# A nanobody loop at the edge of a bacterial acyl carrier protein

A glutamate on a helix, next to an exposed strand, marked the centre of this site. The target was a bacterial acyl carrier protein, and the binder was a 119-residue nanobody. All structures and changes in binding described here came from computation, and none was measured.

Target sequence: MYQREELCAKITEIYPEIGQCGIDIDVTFDAEKNAWVVDLIKDSHELKHFLDIPQADDCMDGHQCVSLGLEIAQLRKNIEGKQF

Starting nanobody: QVQLVESGGGLVQAGGSLRLSCAASGSTSGIYESGWYRQAPGKQRELVATITSGGSTKYADSVKGRFTISRDNAKNTVYLQMNSLKPEDTAVYYCRHAEKLPGGELSYWGQGTQVTVSS

Predicted complex (target, then binder):
């Protein structure tokens, strides 16, 4: 089991555009849900994404955090795109 | 791509009333929950009230019986009616809309409107 700082560092390595741990992204483990919570805040948007333990393991193995990556891409478009 | 604009804040004497509005632009078809949060200086942002797409409401104990959240779907607007205001209600009030994602949720926040309650 990795520490939250290790998972956060890995996520920002894979997706450097999301910013810095402790500032733009917060990673905590939710023992009640038995899952990691990745909380990103950019401008007036907040993405909260849940990674179960197998998903977090896949992320740490140096592969993409697939579900998180897709939601990060959607967040970036909402921030950088024109409002409709 | 939802943009939220709060209005209706201001200065009011204790015991008075204010009605906050949160107008949404863009598509809100995926929004499952809307709400009001507030942040007083030096404190963490706290939940004030929520309303689901189905109409269920929830309130913080500190505002229960005094505040009412409501929604006008035709105007794409969520309201917070604040009655019997107290100095402790002084804060910046933020509107939030949330939509579910397969792996989590995406929240849209307004920029906030200041509410100041004088004694």
């Amino acid at each position: 089991m990795y520490q939250r700082e290790e998972l956060c560092a890995k996520i920002t390595e894979i997706y450097p555009e999301i910013g810095q741990c402790g500032i733009d992204i917060d990673v905590t483990f939710d023992a009640e849900k038995n899952a990691w919570v990745v909380d990103l805040i950019k401008d007036s948007h907040e993405l909260k994404h849940f990674l179960d333990i197998p998903q977090a393991d896949d992320c740490m193995d140096g592969h993409q955090c697939v579900s998180l990556g897709l939601e990060i891409a959607q967040l970036r478009k909402n921030i950088e795109g024109k409002q409709f | 791509q939802v943009q939220l604009v709060e209005s209706g804040g201001g200065l009011v004497q204790a015991g008075g009333s204010l009605r906050l509005s949160c107008a949404a632009s863009g598509s809100t078809s995926g929004i499952y929950e809307s709400g009001w949060y507030r942040q007083a200086p030096g404190k963490q942002r706290e939940l004030v009230a929520t309303i689901t797409s189905g109409g269920s409401t929830k309130y913080a104990d500190s505002v229960k019986g005094r505040f009412t959240i409501s929604r006008d779907n035709a105007k794409n607007t969520v309201y917070l009616q604040m009655n019997s205001l107290k100095p402790e209600d002084t804060a910046v009030y933020y509107c939030r809309h949330a939509e579910k994602l397969p792996g989590g949720e995406l929240s849209y926040w307004g920029q906030g409107t200041q509410v100041t309650v004088s004694s």

Residues are numbered sequentially along each chain, without an antibody numbering scheme.

That glutamate, the target's Glu71, lay against the binder's Leu101 and hydrogen-bonded to the backbone of Gly103, both in the CDR3 loop. The binder's Gly103, Glu105, Ser107 and framework Trp109 paired backbone to backbone with the target's Phe50, Lys48, Glu46 and Ser44, respectively. Between them, the binder's Leu106 rested on the target's His45 and Leu47, and Tyr108 on His45.

Each round mutated the working design, meaning the best binder so far, and was compared with it.

## Round 1: p.Gly104Asp and p.Leu106Tyr

Together, p.Gly104Asp and p.Leu106Tyr were predicted to weaken binding. In CDR3, Gly104 had only grazed the target's Lys48, His49, Phe50 and Glu71, while Leu106 had leaned on His45 and Leu47. The variant could not be placed reliably on the target. An aspartate near Glu71 may have been repelled, or tyrosine may have been too bulky, but the effects could not be separated.

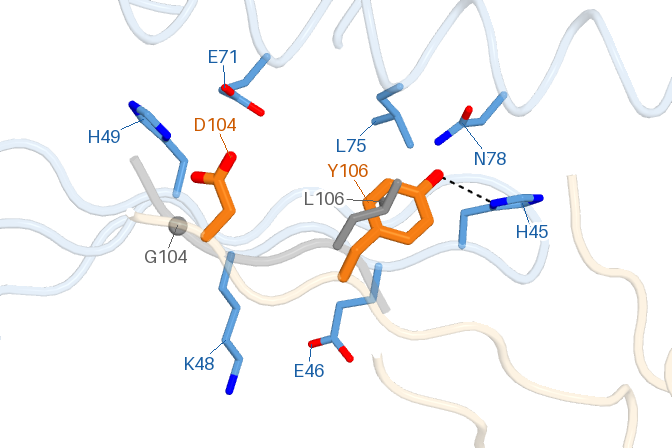
Mutations p.Leu106Tyr and p.Gly104Asp, with old side chains in gray, new ones in orange and target residues, including His45, Lys48 and Glu71, in blue. Only one of the repeated predictions is pictured each time, with dashes for its possible hydrogen bonds; the text goes by what most predictions agree on, which may be fewer bonds.

## Round 2: p.Leu101Val, p.Gly104Glu and p.Tyr108Asp

The mutant carrying p.Leu101Val, p.Gly104Glu and p.Tyr108Asp was classed as affinity-reducing in the predictions. No trustworthy complex emerged. These CDR3 changes shortened the side chain that had touched the target's Glu71, put an acid near that glutamate and removed the ring beside the target's His45. Any of them could have been responsible, and the starting sequence remained the working design.

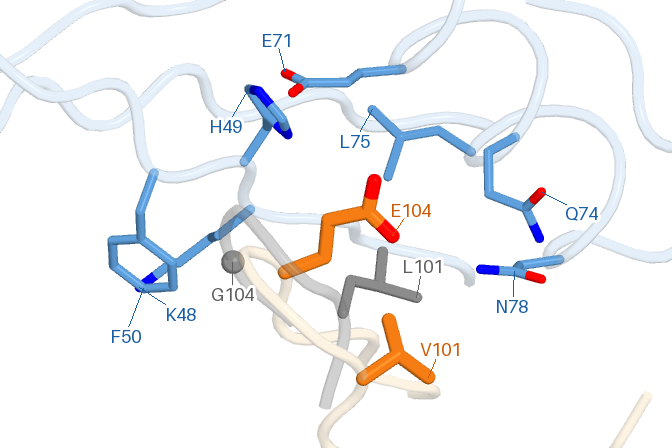
Mutations p.Gly104Glu and p.Leu101Val near the target's Lys48, His49, Phe50 and Glu71.

## Round 3: p.Gly103Trp

With p.Gly103Trp, the binder was expected to bind more tightly. Glycine had offered only backbone hydrogen bonds, to the target's His49, Phe50 and Glu71. Tryptophan kept the Phe50 and Glu71 bonds and laid its ring against His49, Ser67, Leu70 and Glu71, probably filling vacant space between strand and helix. Elsewhere, the binder's Tyr108 gained a hydrogen bond to the target's Asn78, and Leu106 left His45. Trp103 entered the working design.

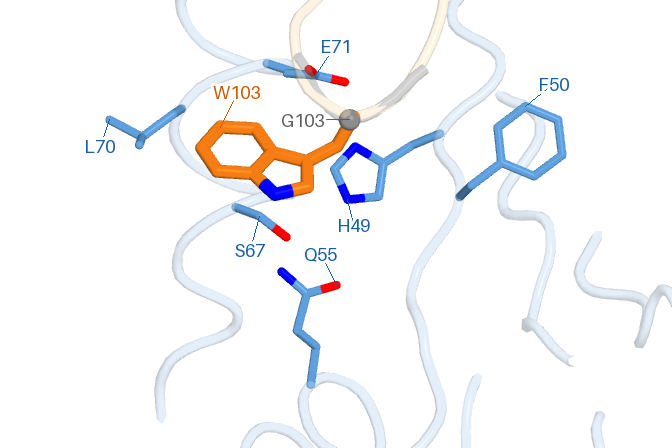
Mutation p.Gly103Trp among the target's His49, Phe50, Ser67, Leu70 and Glu71.

## Round 4: p.Ser107Lys

For p.Ser107Lys, predicted affinity fell far below that of the working design. Ser107 in CDR3 had paired with the backbone of the target's Glu46, and lysine left the binding position uncertain. A positive charge might seem to suit Glu46, but the target's Lys48 was also nearby, and a long side chain may have disturbed the pairing. Serine stayed.

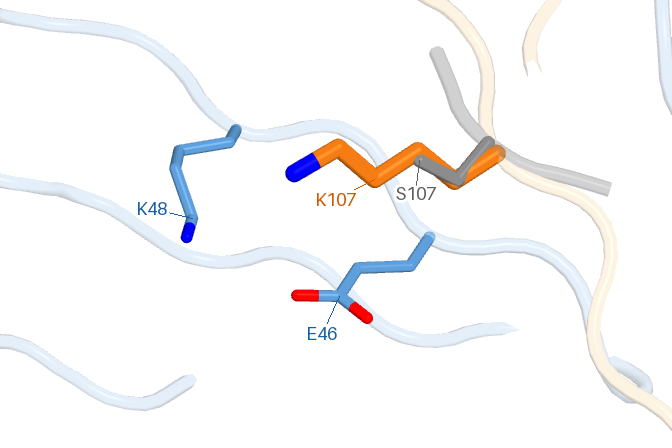
Mutation p.Ser107Lys beside the target's Glu46 and Lys48.

## Round 5: p.Leu106Ile

Relative to the working design, p.Leu106Ile gave a roughly equivalent predicted binder. Leucine had touched the target's Leu47, Leu75 and Asn78, whereas isoleucine touched Gln74 and Leu75. This looked like an even trade between hydrophobic side chains of the same size, and Leu106 was kept.

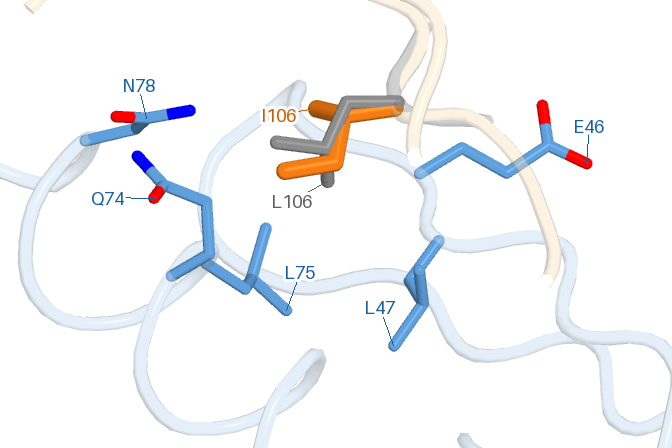
Mutation p.Leu106Ile near the target's Leu47, Gln74, Leu75 and Asn78.

## Round 6: p.Ser29Arg, p.Glu99Val and p.Tyr108Trp

In the computational screen, p.Ser29Arg, p.Glu99Val and p.Tyr108Trp together strengthened predicted binding. In CDR1, Ser29 had made no lasting contact, and arginine just reached the target's Gln83. In CDR3, Glu99 had skimmed the target's Asn78, whereas valine settled against Phe84. Trp108 kept tyrosine's contact with His45 and rested on Asn78 instead of hydrogen-bonding to it.

The binder's Leu106 also met Phe84, while Trp109 lost a hydrogen bond to the target's Glu46. Nonpolar contact around Phe84 plausibly helped, although this round could not credit any single mutation. All three were carried forward.

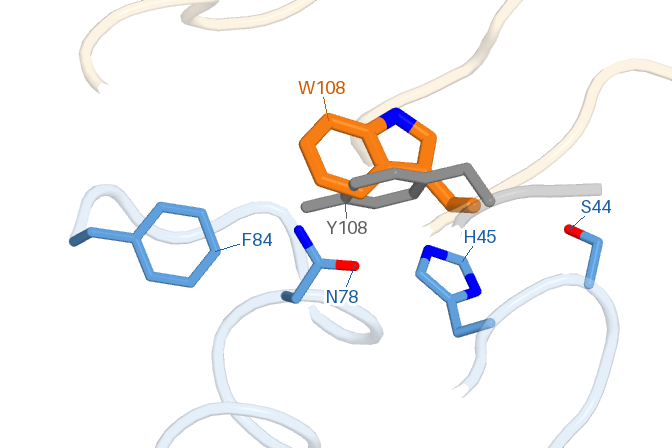
Mutation p.Tyr108Trp near the target's Ser44, His45, Asn78 and Phe84.

## Round 7: p.Lys58Asn

The p.Lys58Asn mutant was classed as about neutral for predicted affinity. Neither residue at this CDR2 position held a contact with the target, which fitted the result. The binder's Trp108 picked up contact with the target's Phe84 without evident benefit, and Lys58 remained.

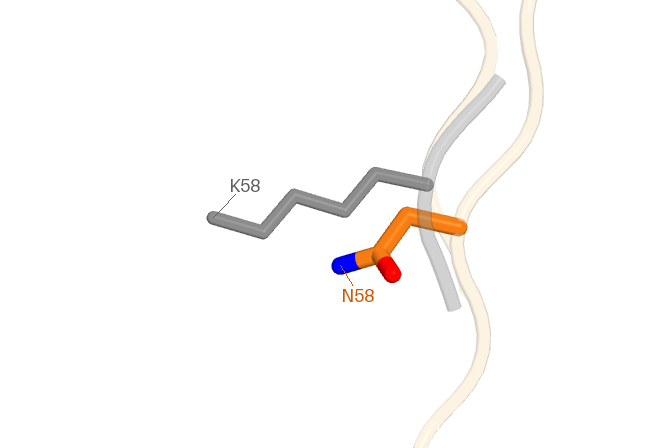
Mutation p.Lys58Asn, with no target residue close enough to be drawn.

## Round 8: p.Ser27Gln and p.Leu101Ile

With p.Ser27Gln and p.Leu101Ile, the binder was expected to bind less tightly. Ser27 in CDR1 had nestled against the target's Gln83 and hydrogen-bonded to it, but glutamine made no stable contact. Leu101 had touched the target's Glu71 and Gln74, and isoleucine kept only Glu71. The backbone of the binder's Gly104 also lost its bond to Glu71, and Trp108 lost contact with Asn78. Either mutation may have loosened the fit, and neither was adopted.

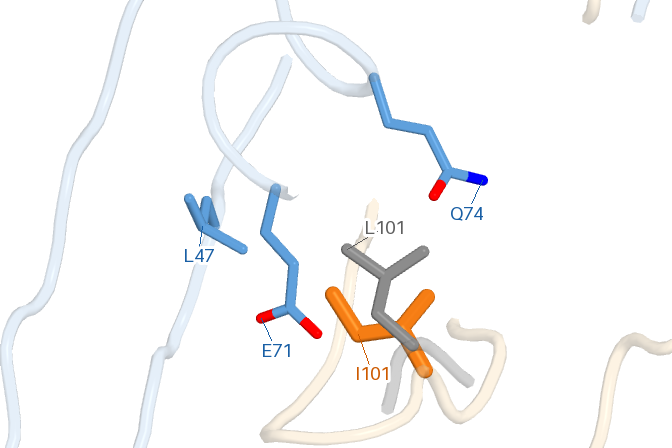
Mutation p.Leu101Ile near the target's Leu47, Glu71 and Gln74.

## Round 9: p.Ser107Arg

For p.Ser107Arg, computed affinity diminished against the working design. Arginine preserved serine's backbone pairing with the target's Glu46, lay along that residue and formed a salt bridge with it. The binder's Gln1 also gained a backbone bond to the target's Glu80. However, the new positive charge sat close to the target's Lys48. Repulsion, or the cost of accommodating a large side chain, may have outweighed these gains, and serine stayed.

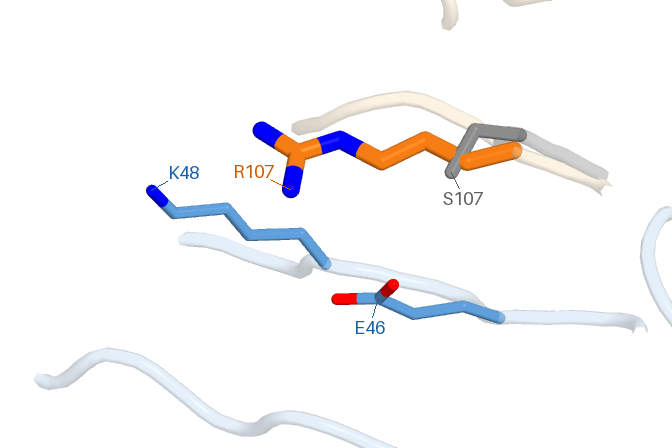
Mutation p.Ser107Arg beside the target's Glu46 and Lys48.

## Round 10: p.Trp108Tyr

Relative to the working design, p.Trp108Tyr made a poorer predicted binder. Tyrosine still touched the target's His45 and recovered its hydrogen bond to Asn78, and the binder's Trp109 regained its bond to Glu46. Yet the binder's Val99 and Leu106 both lost the target's Phe84.

This reversal isolated one mutation from round 6. It suggested that the larger ring supported the nonpolar cluster around Phe84, and that this mattered more than the restored hydrogen bonds. Trp108 was retained.

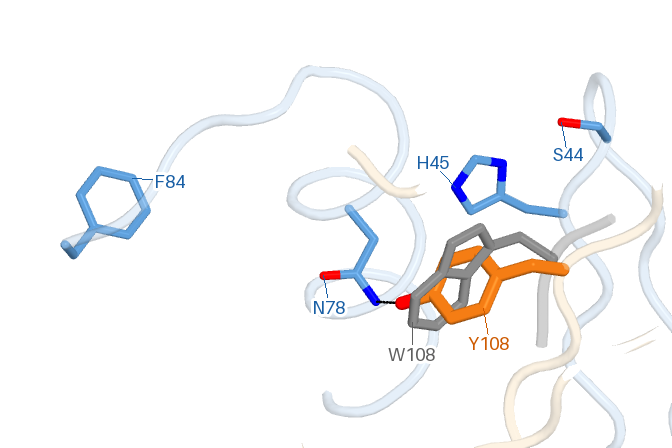
Mutation p.Trp108Tyr near the target's Ser44, His45, Asn78 and Phe84.

## Round 11: p.Glu105His and p.Ser107Lys

Together, p.Glu105His and p.Ser107Lys were predicted to weaken binding sharply. These CDR3 positions had paired with the backbones of the target's Lys48 and Glu46, and the variant had no dependable placement. Lys107 alone had already been very costly in an earlier background, so little could be learned about histidine. Both mutations were discarded.

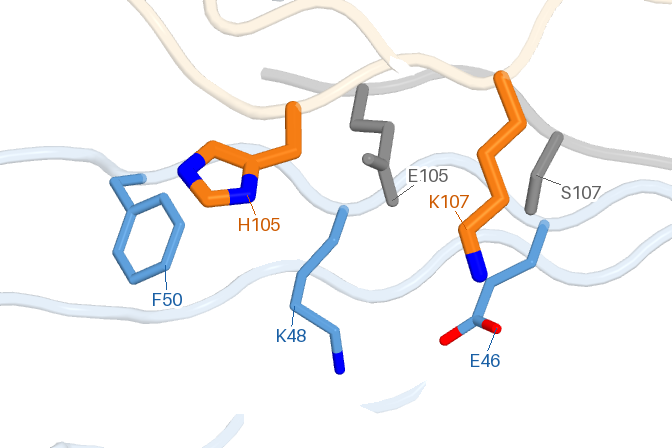
Mutations p.Ser107Lys and p.Glu105His near the target's Glu46, Lys48 and Phe50.

## Round 12: p.Ser107Asn

The p.Ser107Asn mutant fell into the affinity-reducing class in the predictions. Asparagine kept the backbone pairing with the target's Glu46 and added a hydrogen bond and close contact there. The binder's Trp108 and Trp109 also gained hydrogen bonds, to His45 and Glu46 respectively. These contacts did not explain the decline. Because asparagine is neutral, charge could not be the whole problem at position 107, where serine again remained.

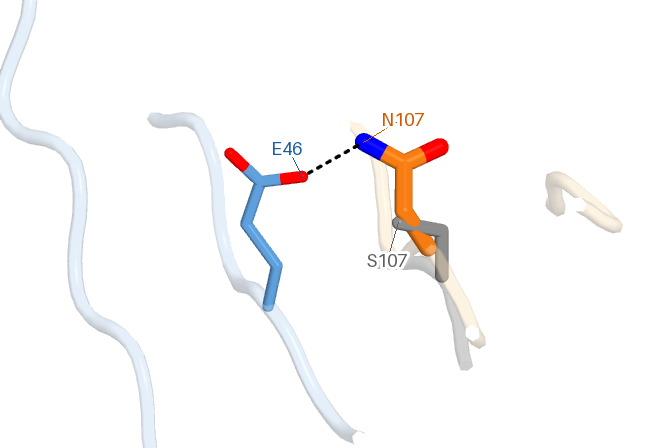
Mutation p.Ser107Asn beside the target's Glu46.

## Round 13: p.Pro102Gln and p.Leu106Ile

With p.Pro102Gln and p.Leu106Ile, the binder was expected to bind much more tightly. Pro102 in CDR3 had only brushed the target's Glu71, while glutamine hydrogen-bonded to it through the backbone. Proline lacks a backbone NH, so replacing it may have supplied a donor for the carboxylate. Ile106 kept leucine's contacts with the target's Leu47, Leu75, Asn78 and Phe84 and added Gln74.

CDR1 also drew closer. Its Ser27 paired with the backbone of the target's Gly81 and touched Lys82, and Arg29 settled on Gln83. Isoleucine alone had been neutral in round 5, but in a different background, so the gain could not be assigned to glutamine alone. Both joined the working design.

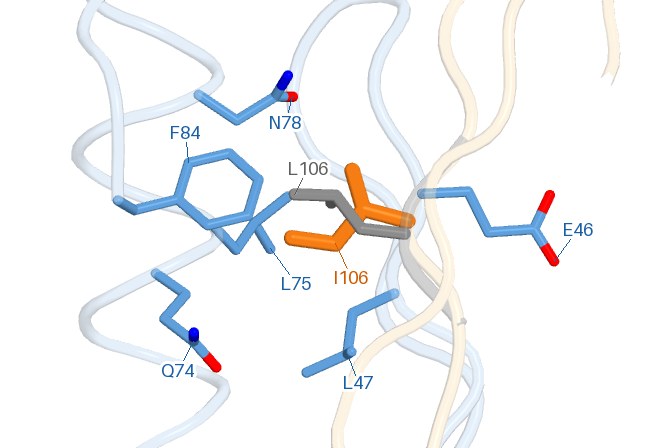
Mutation p.Leu106Ile among the target's Leu47, Gln74, Leu75, Asn78 and Phe84.

## Round 14: p.Leu101Lys

For p.Leu101Lys, predicted affinity dropped steeply from the working design. Leucine had lain against the target's Glu71 and Phe84, and lysine yielded no convincing complex. Despite the nearby acid, this position seemed to need leucine's nonpolar shape more than a complementary charge. Leu101 was kept.

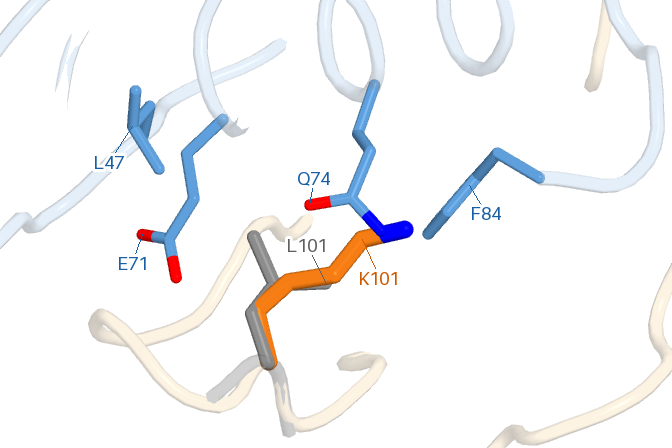
Mutation p.Leu101Lys, laid onto the earlier design's pose, near the target's Leu47, Glu71, Gln74 and Phe84.

## Round 15: p.Leu101Phe, p.Trp103Ser and p.Ile106Leu

Relative to the working design, p.Leu101Phe, p.Trp103Ser and p.Ile106Leu made a far poorer predicted binder. Phe101 kept contact with the target's Glu71 and reached Leu47 and Gln74, but gave up Phe84. Ser103 retained only the backbone pairing with Phe50, losing tryptophan's broad contact with strand and helix. Leu106 lost Gln74, and the CDR1 contacts gained in round 13 disappeared. Round 3 made the missing tryptophan a likely contributor, though it was not isolated here. None of these mutations was kept.

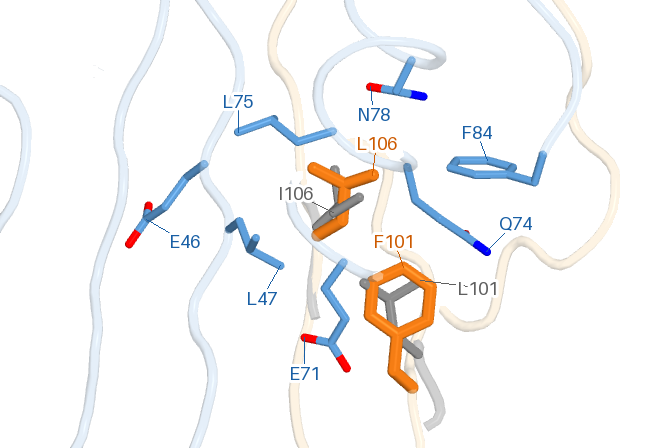
Mutations p.Ile106Leu and p.Leu101Phe near the target's Leu47, Glu71, Gln74 and Phe84.

## Round 16: p.Ser107Asp

In the screen, p.Ser107Asp was predicted to weaken binding greatly. Serine had paired with the target's Glu46, but the aspartate variant could not be positioned with confidence. Adjacent acids may have repelled each other. More broadly, positive, neutral and negative replacements had all fared worse, suggesting that serine's small size suited this spot, and it stayed.

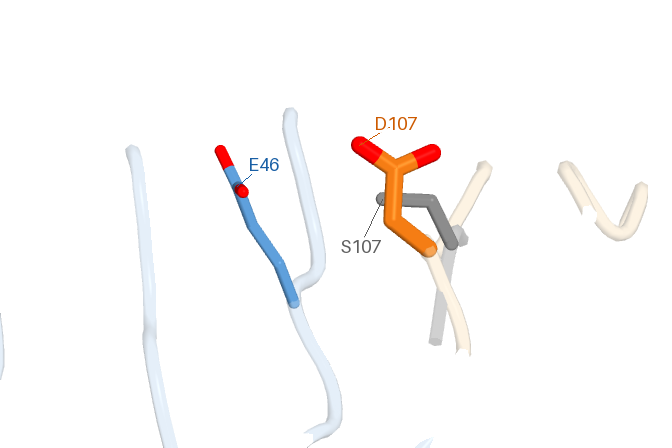
Mutation p.Ser107Asp, laid onto the earlier design's pose, beside the target's Glu46.

## Round 17: p.Val99Met, p.Leu101Arg and p.Gly104Tyr

The mutant combining p.Val99Met, p.Leu101Arg and p.Gly104Tyr was classed as strongly affinity-reducing in the predictions. Val99 and Leu101 had both touched the target's Phe84, and the backbone of Gly104 had bonded to Glu71. With all three enlarged, no reliable arrangement was found. Crowding or the new charge may have contributed, and the working design was unchanged.

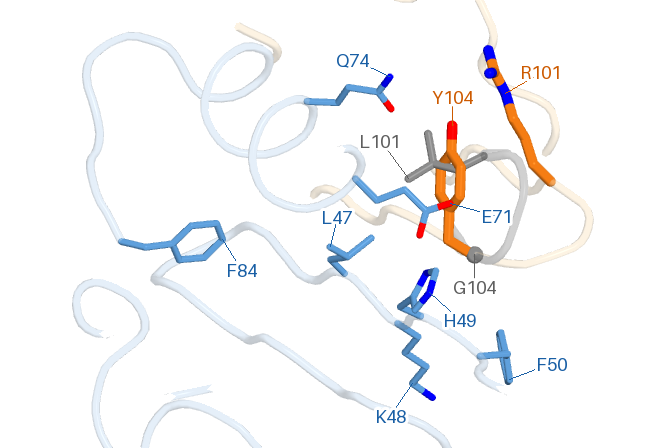
Mutations p.Gly104Tyr and p.Leu101Arg near the target's Lys48, His49, Glu71 and Phe84.

## Round 18: p.Gly104Leu and p.Glu105Gly

With p.Gly104Leu and p.Glu105Gly, the binder was expected to bind far less tightly. The original residues had made backbone bonds to the target's Glu71 and Lys48, respectively, and the variant's placement was doubtful. Leucine may have crowded the loop, while glycine at 105 may have made the pairing segment too flexible. Neither was adopted.

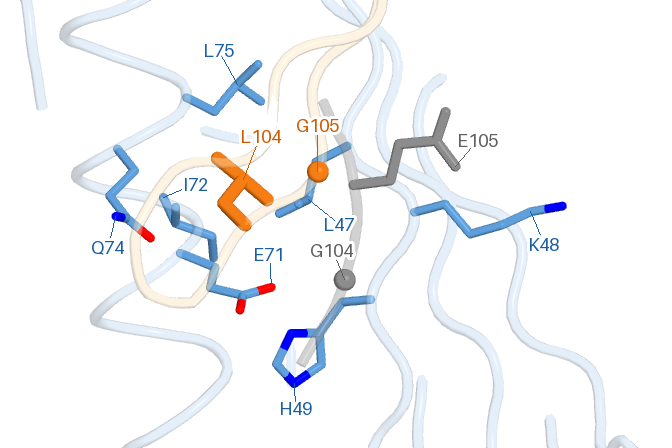
Mutations p.Gly104Leu and p.Glu105Gly, laid onto the earlier design's pose, near the target's Leu47, Lys48, His49 and Glu71.

## The best design

The design from round 13 was the best overall, with a confidently modelled interface and far stronger predicted binding than the start. It carried p.Ser29Arg, p.Glu99Val, p.Pro102Gln, p.Gly103Trp, p.Leu106Ile and p.Tyr108Trp.

Final nanobody: QVQLVESGGGLVQAGGSLRLSCAASGSTRGIYESGWYRQAPGKQRELVATITSGGSTKYADSVKGRFTISRDNAKNTVYLQMNSLKPEDTAVYYCRHAVKLQWGEISWWGQGTQVTVSS

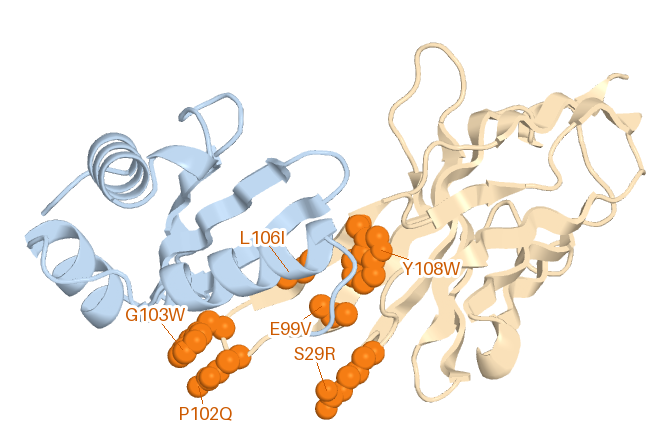
The whole final complex, with the target in pale blue, the binder in pale orange and side chains that differ from the start as orange spheres.

## What this target wants from a binder

The predictions favored a CDR3 that paired with the target's backbone from Ser44 to Phe50, using binder positions 103, 105, 107 and 109, and offered the backbone of residues 102 to 104 to Glu71. They favored tryptophan at 103, between the target's His49 and Leu70, and at 108, against His45 and Asn78. The best design gathered aliphatic Val99, Leu101 and Ile106 around the target's Phe84, with Ser27 and Arg29 in CDR1 meeting the stretch from Gly81 to Gln83.

The predictions disfavored every replacement tried for Ser107, as well as lysine in place of Leu101. Every variant that replaced Gly104 also fared worse, although always alongside other mutations. Overall, they favored well-fitted nonpolar side chains around an intact backbone pairing, and gave no reward for placing positive charges beside the target's Glu46 or Glu71.